# Nanobody substitutions against a DUF4945 domain-containing protein

The target, a DUF4945 domain-containing protein from Flavobacteriaceae: MKKYVFYIFIWSLLLCSGCYDDDIITSKPGEPIDPVSNLAANAEGDQVNLSWDLPSAYPENVIEPVSVLIHVSVDGRREGGSITLEDNAVSYTYSPYDPAKTYRFTVKVMAHAEPSEDYQSGLFYSPGSTIEL

The starting nanobody, numbered sequentially along its chain: QVQLVESGGGLVQVGGSLRLSCVVSGSISNNNFMGWYRQAPGKRREMVADISSSGKPFYAGSVKGRFTISRDNAKKTSYLQMNNVKPEDTGVYYCRLEGDSQYWGQGTQVTVSS

This is the structural model for those sequences.
């Protein structure tokens, strides 16, 4: 009886096709963008120096130069807003750094793309590469 | 709460010009993109132009050289100047804010008449 109620509920949600959420319109992904490689983090005093390599190639429809997005978590909590670096950035100095805390940095490539055969145009992200200090 | 309101849509003759505006209300991150997308009936929504908070613009190839995106960070407003419009520019134009979250406006109709 619980299984049939669960299926009916799921089926009813699928019938609400006229209730568009504009965020869903962007659901077809861009062509995959490779993540950064060689992500490194070096603490120096009250700073962390991050560095990485960008992918050697991008999908044909990617508009260069690319940007880089950084998310920071401190002691398991997301710290502030995203950091965006433009113009093929390959490094960033984060502050303030407290060595008594645990920092997690997630770095993504972020790029605009033209439409292609199977993919939509827009702003797209690579998978994240993560490093912890 | 973040809201985006487009204005400036309407009827324009082929080869004419039109300027769209998008005003953002609410609190937004300092690092963001303000963009314009369009959707014609029966077609996918496509990027028209995007502009970073530092003022760096990006254009779809179909509009490059004809459209200009700009922004005023103090007014939290983006502008799309549409010049030399073509019939294929007809559609609903949506403004978009991309930052920590993604937000869309309700859209403004642009109709290019011959």
């Amino acid at each position: 009886m619980k299984k049939y109620v669960f299926y009916i509920f799921i089926w009813s949600l699928l019938l609400c096709s006229g209730c568009y959420d504009d965020d869903i319109i962007t659901s077809k992904p861009g062509e995959p963008i490779d993540p950064v490689s060689n992500l490194a983090a070096n603490a120096e005093g009250d700073q962390v120096n991050l560095s990485w390599d960008l992918p050697s190639a991008y999908p044909e429809n990617v508009i260069e130069p690319v940007s880089v997005l950084i998310h920071v978590s401190v002691d398991g909590r997301r710290e502030g807003g995203s950091i965006t670096l433009e113009d093929n950035a390959v490094s960033y100095t984060y502050s303030p750094y407290d060595p008594a805390k645990t920092y997690r940095f997630t770095v993504k490539v972020m790029a605009h793309a033209e439409p292609s055969e199977d993919y939509q145009s827009g702003l797209f992200y690579s998978p994240g590469s993560t490093i912890e200090l | 709460q973040v809201q985006l309101v487009e204005s400036g849509g309407g009827l324009v003759q082929v080869g004419g010009s039109l300027r769209l505006s998008c005003v953002v209300s609410g609190s937004i991150s300092n690092n963001n993109f303000m963009g314009w997308y369009r959707q014609a009936p029966g077609k996918r929504r496509e990027m028209v132009a995007d502009i970073s908070s530092s003022g760096k613009p990006f254009y779809a190839g179909s509009v490059k050289g004809r459209f200009t995106i700009s922004r005023d960070n103090a007014k939290k407003t983006s502008y799309l100047q549409m010049n030399n419009v073509k019939p294929e520019d007809t559609g609903v134009y949506y403004c978009r804010l991309e930052g920590d979250s993604q937000y869309w406006g309700q859209g403004t109709q642009v109709t290019v008449s011959s």

All structures and outcomes here are a model's predictions, plausible but unverified by measurement.

## Round 1: S52→G and F58→Y

What do S52→G and F58→Y do in the binder's CDR2?

Predicted affinity rises, and this design becomes the current lead. F58 rested against target H112; Y58 also covers I63 and P65 and hydrogen-bonds to P65's backbone, plausibly through its added hydroxyl. G52 gives up a hydrogen bond to target E86, but binder S53 gains one through its backbone. Binder K56 loses its salt bridge to target D87. Neither substitution can be credited alone.

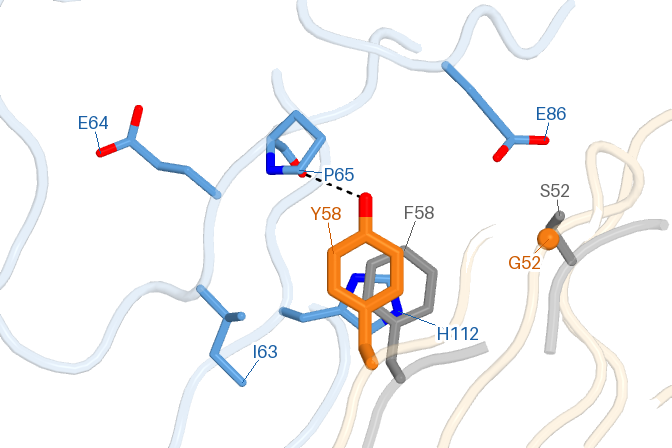
F58→Y and S52→G near target I63, P65, E86 and H112, with old side chains gray, new ones orange and target residues blue. Each close-up shows one of several predicted models, with close polar atoms joined by dashes; a bond that most other predictions lack is treated as absent in the text.

## Round 2: K56→E and D100→E

How does the binder respond to K56→E in CDR2 with D100→E in CDR3?

The modelled interaction gets much weaker, with no reliable binding arrangement. K56 lay against target P65, while D100 touched target G81 and hydrogen-bonded to S82's backbone. The charge reversal is the likelier cause, since it puts an acid near target E86 and D87.

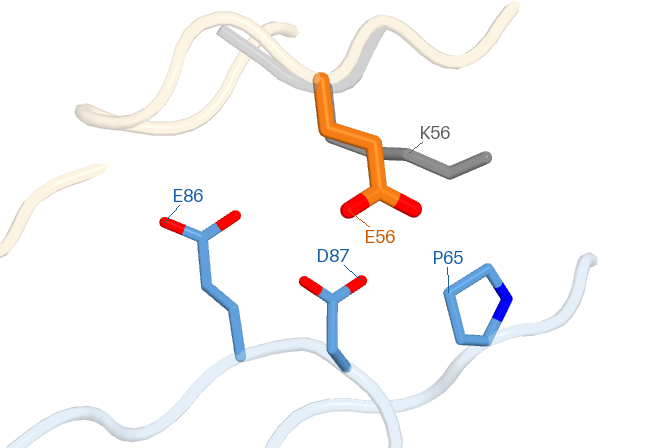
K56→E, overlaid on the earlier pose, near target P65, E86 and D87.

## Round 3: F33→I, G99→K and D100→G

What follows from F33→I in CDR1, plus G99→K and D100→G in CDR3?

The calculation strongly disfavors them and cannot place the binder with confidence. F33 spanned target S67, E86, M110, H112 and L123, a patch that isoleucine probably cannot cover. G100 also removes the side chain that reached target S82, and K99 adds bulk where glycine only grazed it.

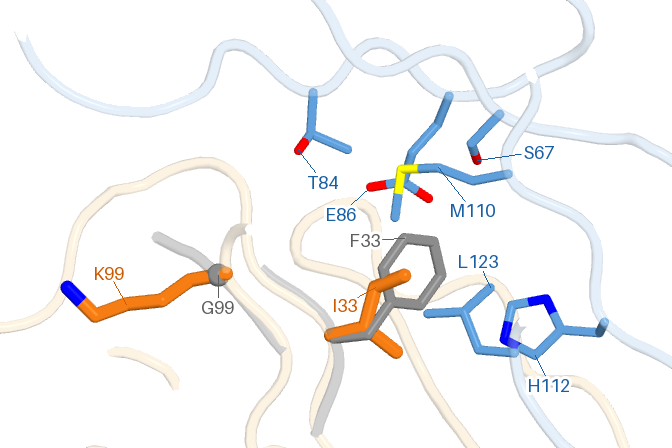
F33→I and G99→K, overlaid on the earlier pose, near target M110, H112 and L123.

## Round 4: S53→V, S54→D and Y59→R

How does CDR2 fare with S53→V, S54→D and Y59→R?

Predicted affinity falls sharply, and no dependable pose emerges. Both serines hydrogen-bonded to target E86, whereas Y59 only skimmed target I63 and E114. D54 may repel E86, though the other substitutions could contribute.

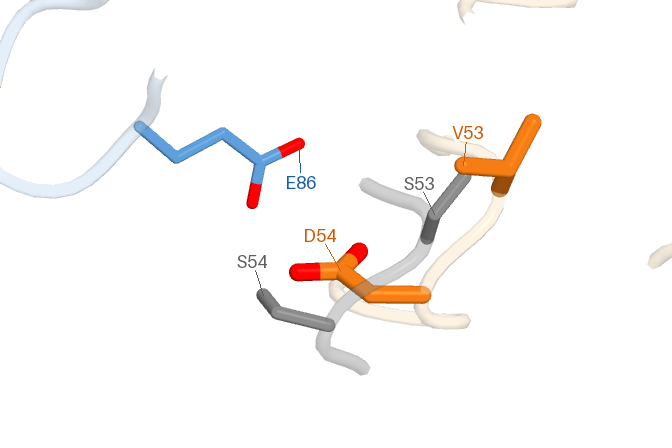
S54→D and S53→V beside target E86.

## Round 5: Y58→G and Y59→R

What happens when CDR2's adjacent tyrosines change through Y58→G and Y59→R?

The modelled interaction weakens greatly, leaving the binder's position uncertain. Glycine has nothing to replace Y58's ring against target I63, P65 and H112, or its hydrogen bond. That probably matters more than changing the peripheral Y59.

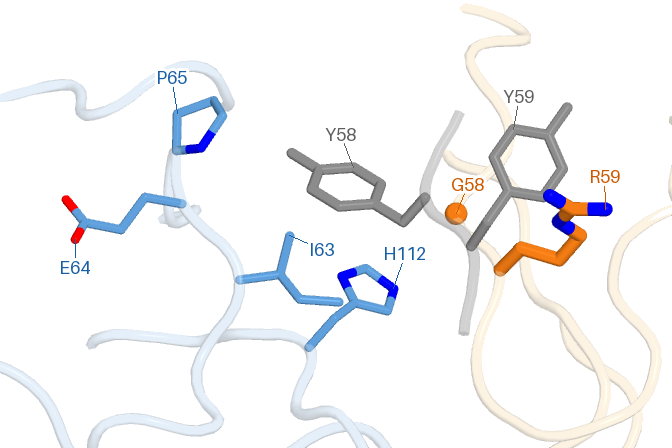
Y58→G and Y59→R near target I63, P65 and H112.

## Round 6: Y58→F and G99→S

What is the effect of Y58→F in CDR2 with G99→S in CDR3?

Predicted affinity drops steeply. F58 still meets target I63 and H112 but loses both packing and hydrogen bonding with P65, while S99 only brushes target S82 and I83. The binder shifts, and framework Y37 and M47 lose their contact with target G122 and hydrogen bond to S121, respectively. A new salt bridge from binder K64 to target E114 does not compensate.

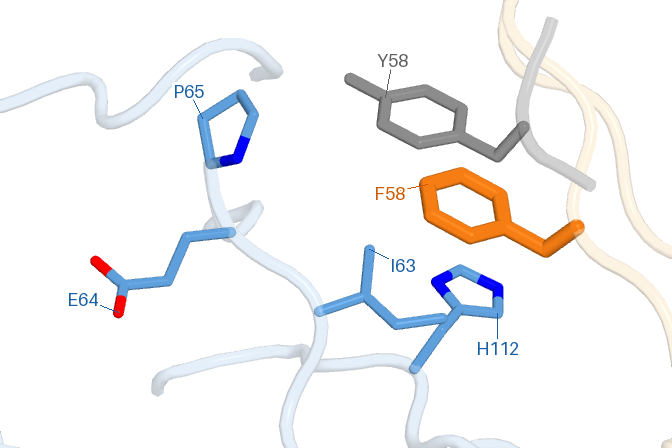
Y58→F near target I63, P65 and H112.

## Round 7: N31→G, R96→K and D100→E

Where do N31→G in CDR1 and R96→K and D100→E in CDR3 leave the design?

The calculation favors the trio, which becomes the current lead. N31 hardly reached target T84, but G31 hydrogen-bonds to it through the backbone, perhaps helped by glycine's flexibility. K96, like R96, only grazes target L123. E100 stays against target G81 but lacks D100's bond to S82's backbone. The T84 bond may explain the gain, though no substitution is isolated.

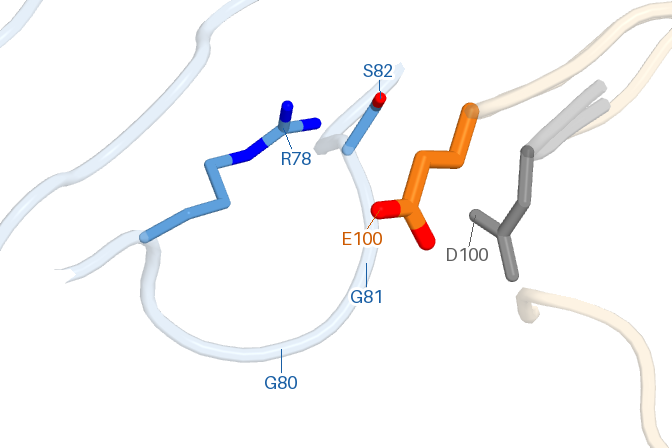
D100→E near target R78, G81 and S82.

## Round 8: S53→Q and Y58→R

What do S53→Q and Y58→R bring to CDR2?

They make the modelled interaction far weaker, with no convincing pose. S53 bonded to target E86 through its backbone, which glutamine could also offer. Suspicion therefore falls on R58, a flexible, charged replacement for the ring against target I63, P65 and H112.

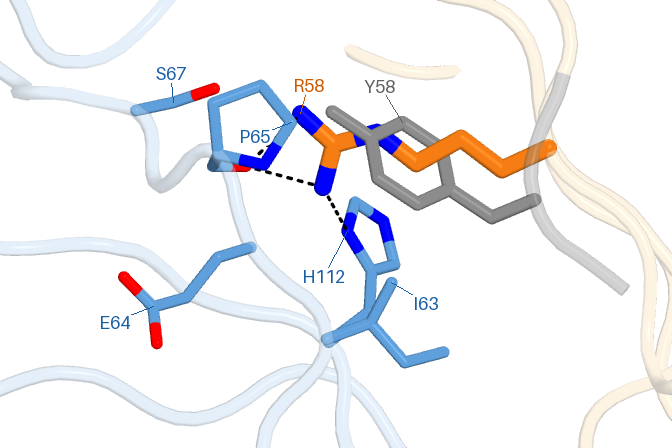
Y58→R near target I63, P65 and H112.

## Round 9: Y58→F and G99→S

How do Y58→F and G99→S behave in a binder carrying G31, K96 and E100?

Predicted affinity again falls a long way. F58 lets go of target P65, and S99 barely reaches target S82. As the pose moves, binder F33, Y37 and E98 lose packing against target L123, G122 and Y125, respectively. The tyrosine hydroxyl may help align the interface, although S99 could share responsibility.

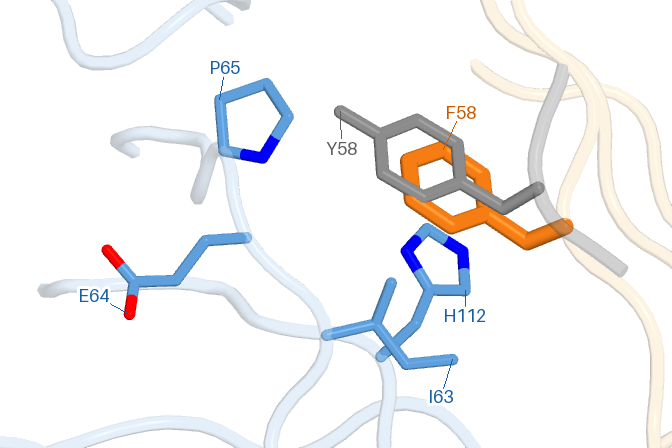
Y58→F beside target I63, E64, P65 and H112.

## Round 10: D50→L, K56→G and G99→T

What comes of D50→L and K56→G in CDR2, with G99→T in CDR3?

The set is heavily disfavored by the calculation, which finds no trustworthy placement. Leucine cannot reproduce D50's hydrogen bond to target H112, and glycine removes the side chain that lay against target P65. Either loss could matter, as could extra bulk at 99, where glycine skimmed target L69, S82 and Y125.

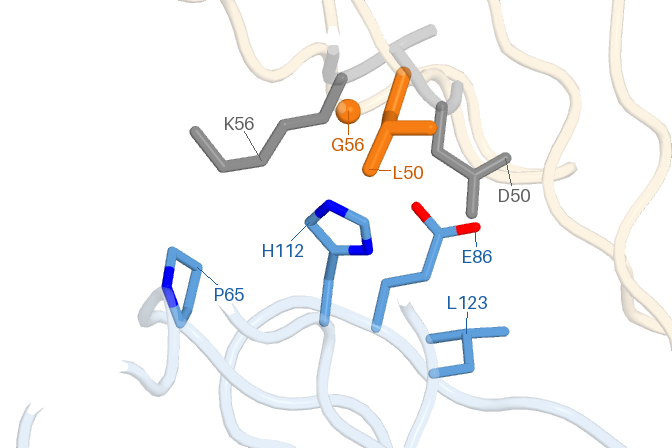
D50→L and K56→G near target P65, E86 and H112.

## Round 11: S53→H and G99→D

How do S53→H in CDR2 and G99→D in CDR3 compare with the current lead?

Predicted affinity is about the same, so neither is carried forward. H53 preserves the backbone hydrogen bond to target E86, which needs no particular side chain. D99 loses glycine's faint contacts, while binder E100 gains hydrogen bonds to target S82. Both positions appear to allow some variation.

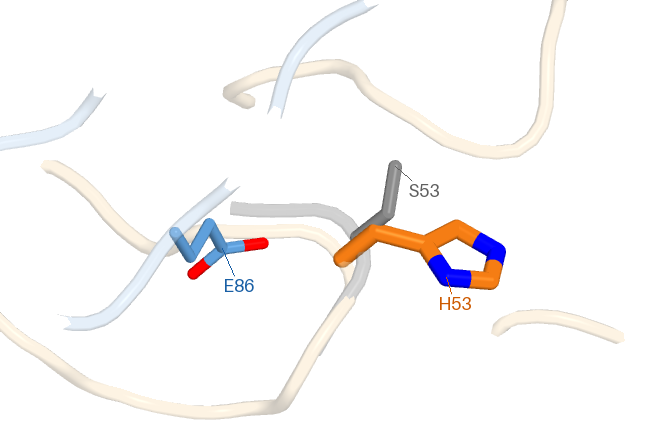
S53→H beside target E86.

## Round 12: F33→Y and Y58→L

What results from F33→Y in CDR1 and Y58→L in CDR2?

The modelled interaction gets much weaker, and no pose is credible. Both original rings lay against target H112. A hydroxyl at 33 may fit poorly by target M110 and L123, while leucine at 58 cannot supply the hydrogen bond to target P65. Their effects cannot be separated.

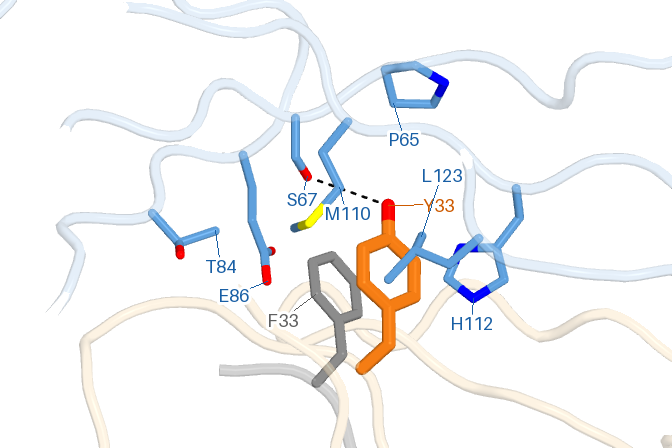
F33→Y near target S67, M110, H112 and L123.

## Round 13: N32→K and K56→R

What changes with N32→K in CDR1 and K56→R in CDR2?

The modelled interaction gets stronger, making this the current lead. N32 scarcely touched target T84; the longer K32 lies along L69 and T84 and hydrogen-bonds to S82. R56 keeps lysine's contact with target P65 and adds a salt bridge to D87, a good match for arginine's broad charged tip. Binder S53 and E100 also gain hydrogen bonds to target E86 and S82, respectively. Both substitutions plausibly contribute.

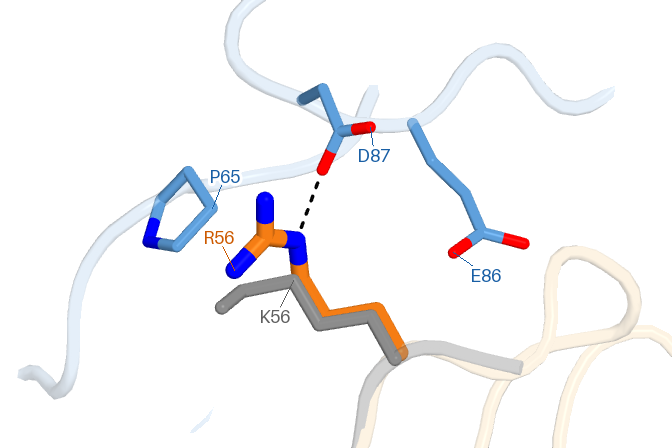
K56→R near target P65, E86 and D87.

## Round 14: R56→S and Y58→F

How does the design take R56→S and Y58→F in CDR2?

Predicted affinity falls sharply, without a settled pose. Serine cannot form R56's salt bridge to target D87, and phenylalanine lacks the hydroxyl for target P65's backbone. Two neighboring anchors are probably lost together.

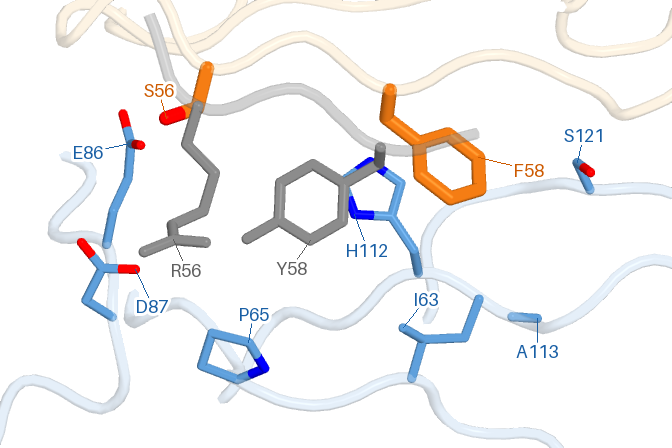
Y58→F and R56→S near target P65, D87 and H112.

## Round 15: K32→N, G52→S and Y58→F

What if K32→N, G52→S and Y58→F restore starting residues in CDR1 and CDR2?

The calculation strongly disfavors the combination. S52 regains its hydrogen bond to target E86, but N32 has no lasting contact and F58 loses target P65. The binder shifts: R56 now bonds to the backbone of target E64 and P65, while F33, Y37 and M47 lose contacts with target L123, G122 and S121. The new bonds apparently cannot offset these losses.

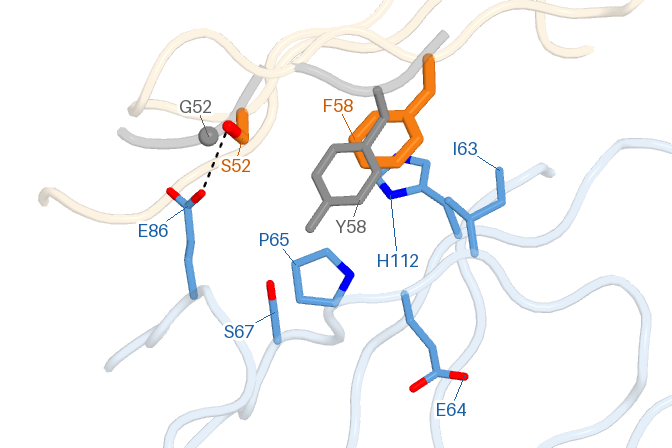
Y58→F and G52→S near target P65, E86 and H112.

## Round 16: F33→V and Y59→M

What do F33→V in CDR1 and Y59→M in CDR2 do?

The modelled interaction becomes far weaker, with no reliable placement. Valine is probably too small to cover target S67, M110, H112 and L123 as F33 did. Y59 only brushed target I63, making its replacement the less likely cause.

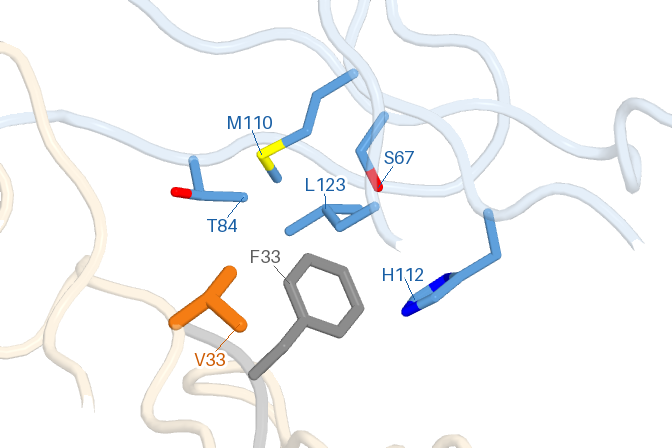
F33→V near target S67, M110, H112 and L123.

## Round 17: E98→I and E100→T

How does CDR3 respond to E98→I and E100→T?

Predicted affinity falls markedly. I98 still touches target L123 but loses E98's packing and hydrogen bond with Y125. T100 retains target G81 but loses the salt bridge to R78 and the bonds to S82. The pose shifts, loosening binder K32 and F33 too. This region seems to suit long, acidic side chains.

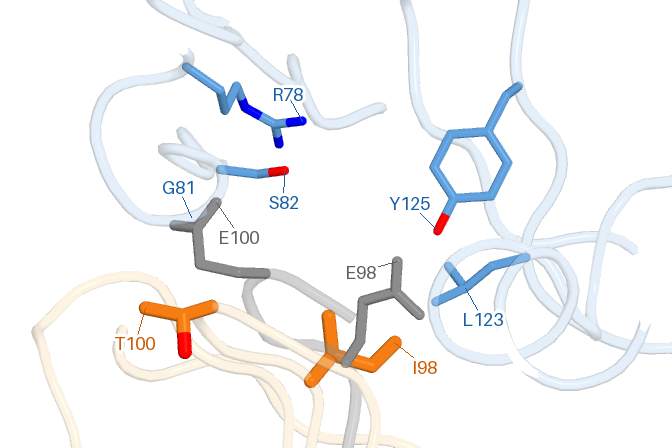
E100→T and E98→I near target R78, S82, L123 and Y125.

## What this target wants from a binder

The best design comes from round 13, with predicted affinity far above the start and a confidently modelled interface. It carries N31→G, N32→K, S52→G, K56→R, F58→Y, R96→K and D100→E.

Its sequence is: QVQLVESGGGLVQVGGSLRLSCVVSGSISNGKFMGWYRQAPGKRREMVADIGSSGRPYYAGSVKGRFTISRDNAKKTSYLQMNNVKPEDTGVYYCKLEGESQYWGQGTQVTVSS

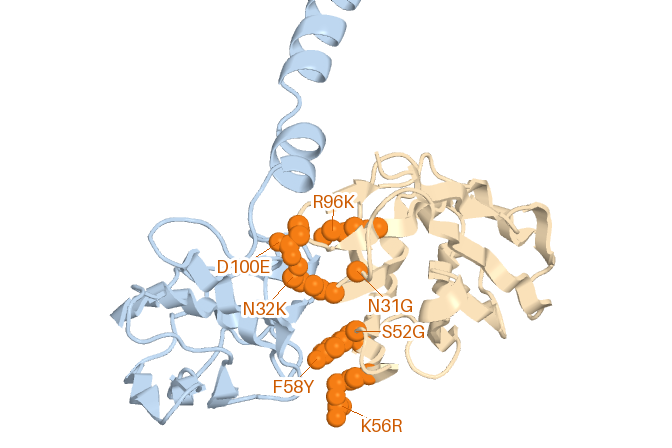
The final complex, with the target pale blue, the binder pale orange and side chains that differ from the start as orange spheres.

The predictions favor two aromatic anchors around target H112: binder F33, reaching M110 and L123, and binder Y58, covering I63 and P65 and bonding to P65's backbone. Binder D50 hydrogen-bonds to H112 itself, while framework Y37 and M47 rest against target G122.

Around this core, they favor complementary polar groups: binder S53 and S54 for target E86, arginine at 56 for D87, lysine at 32 for L69, T84 and S82, and glutamates at 98 and 100 for Y125 and R78, respectively.

The calculation argues against replacing F33 or Y58, even with a similar ring, placing acids at 54 or 56, or removing both CDR3 glutamates. Because substitutions always came in groups, these preferences for individual positions remain inferences.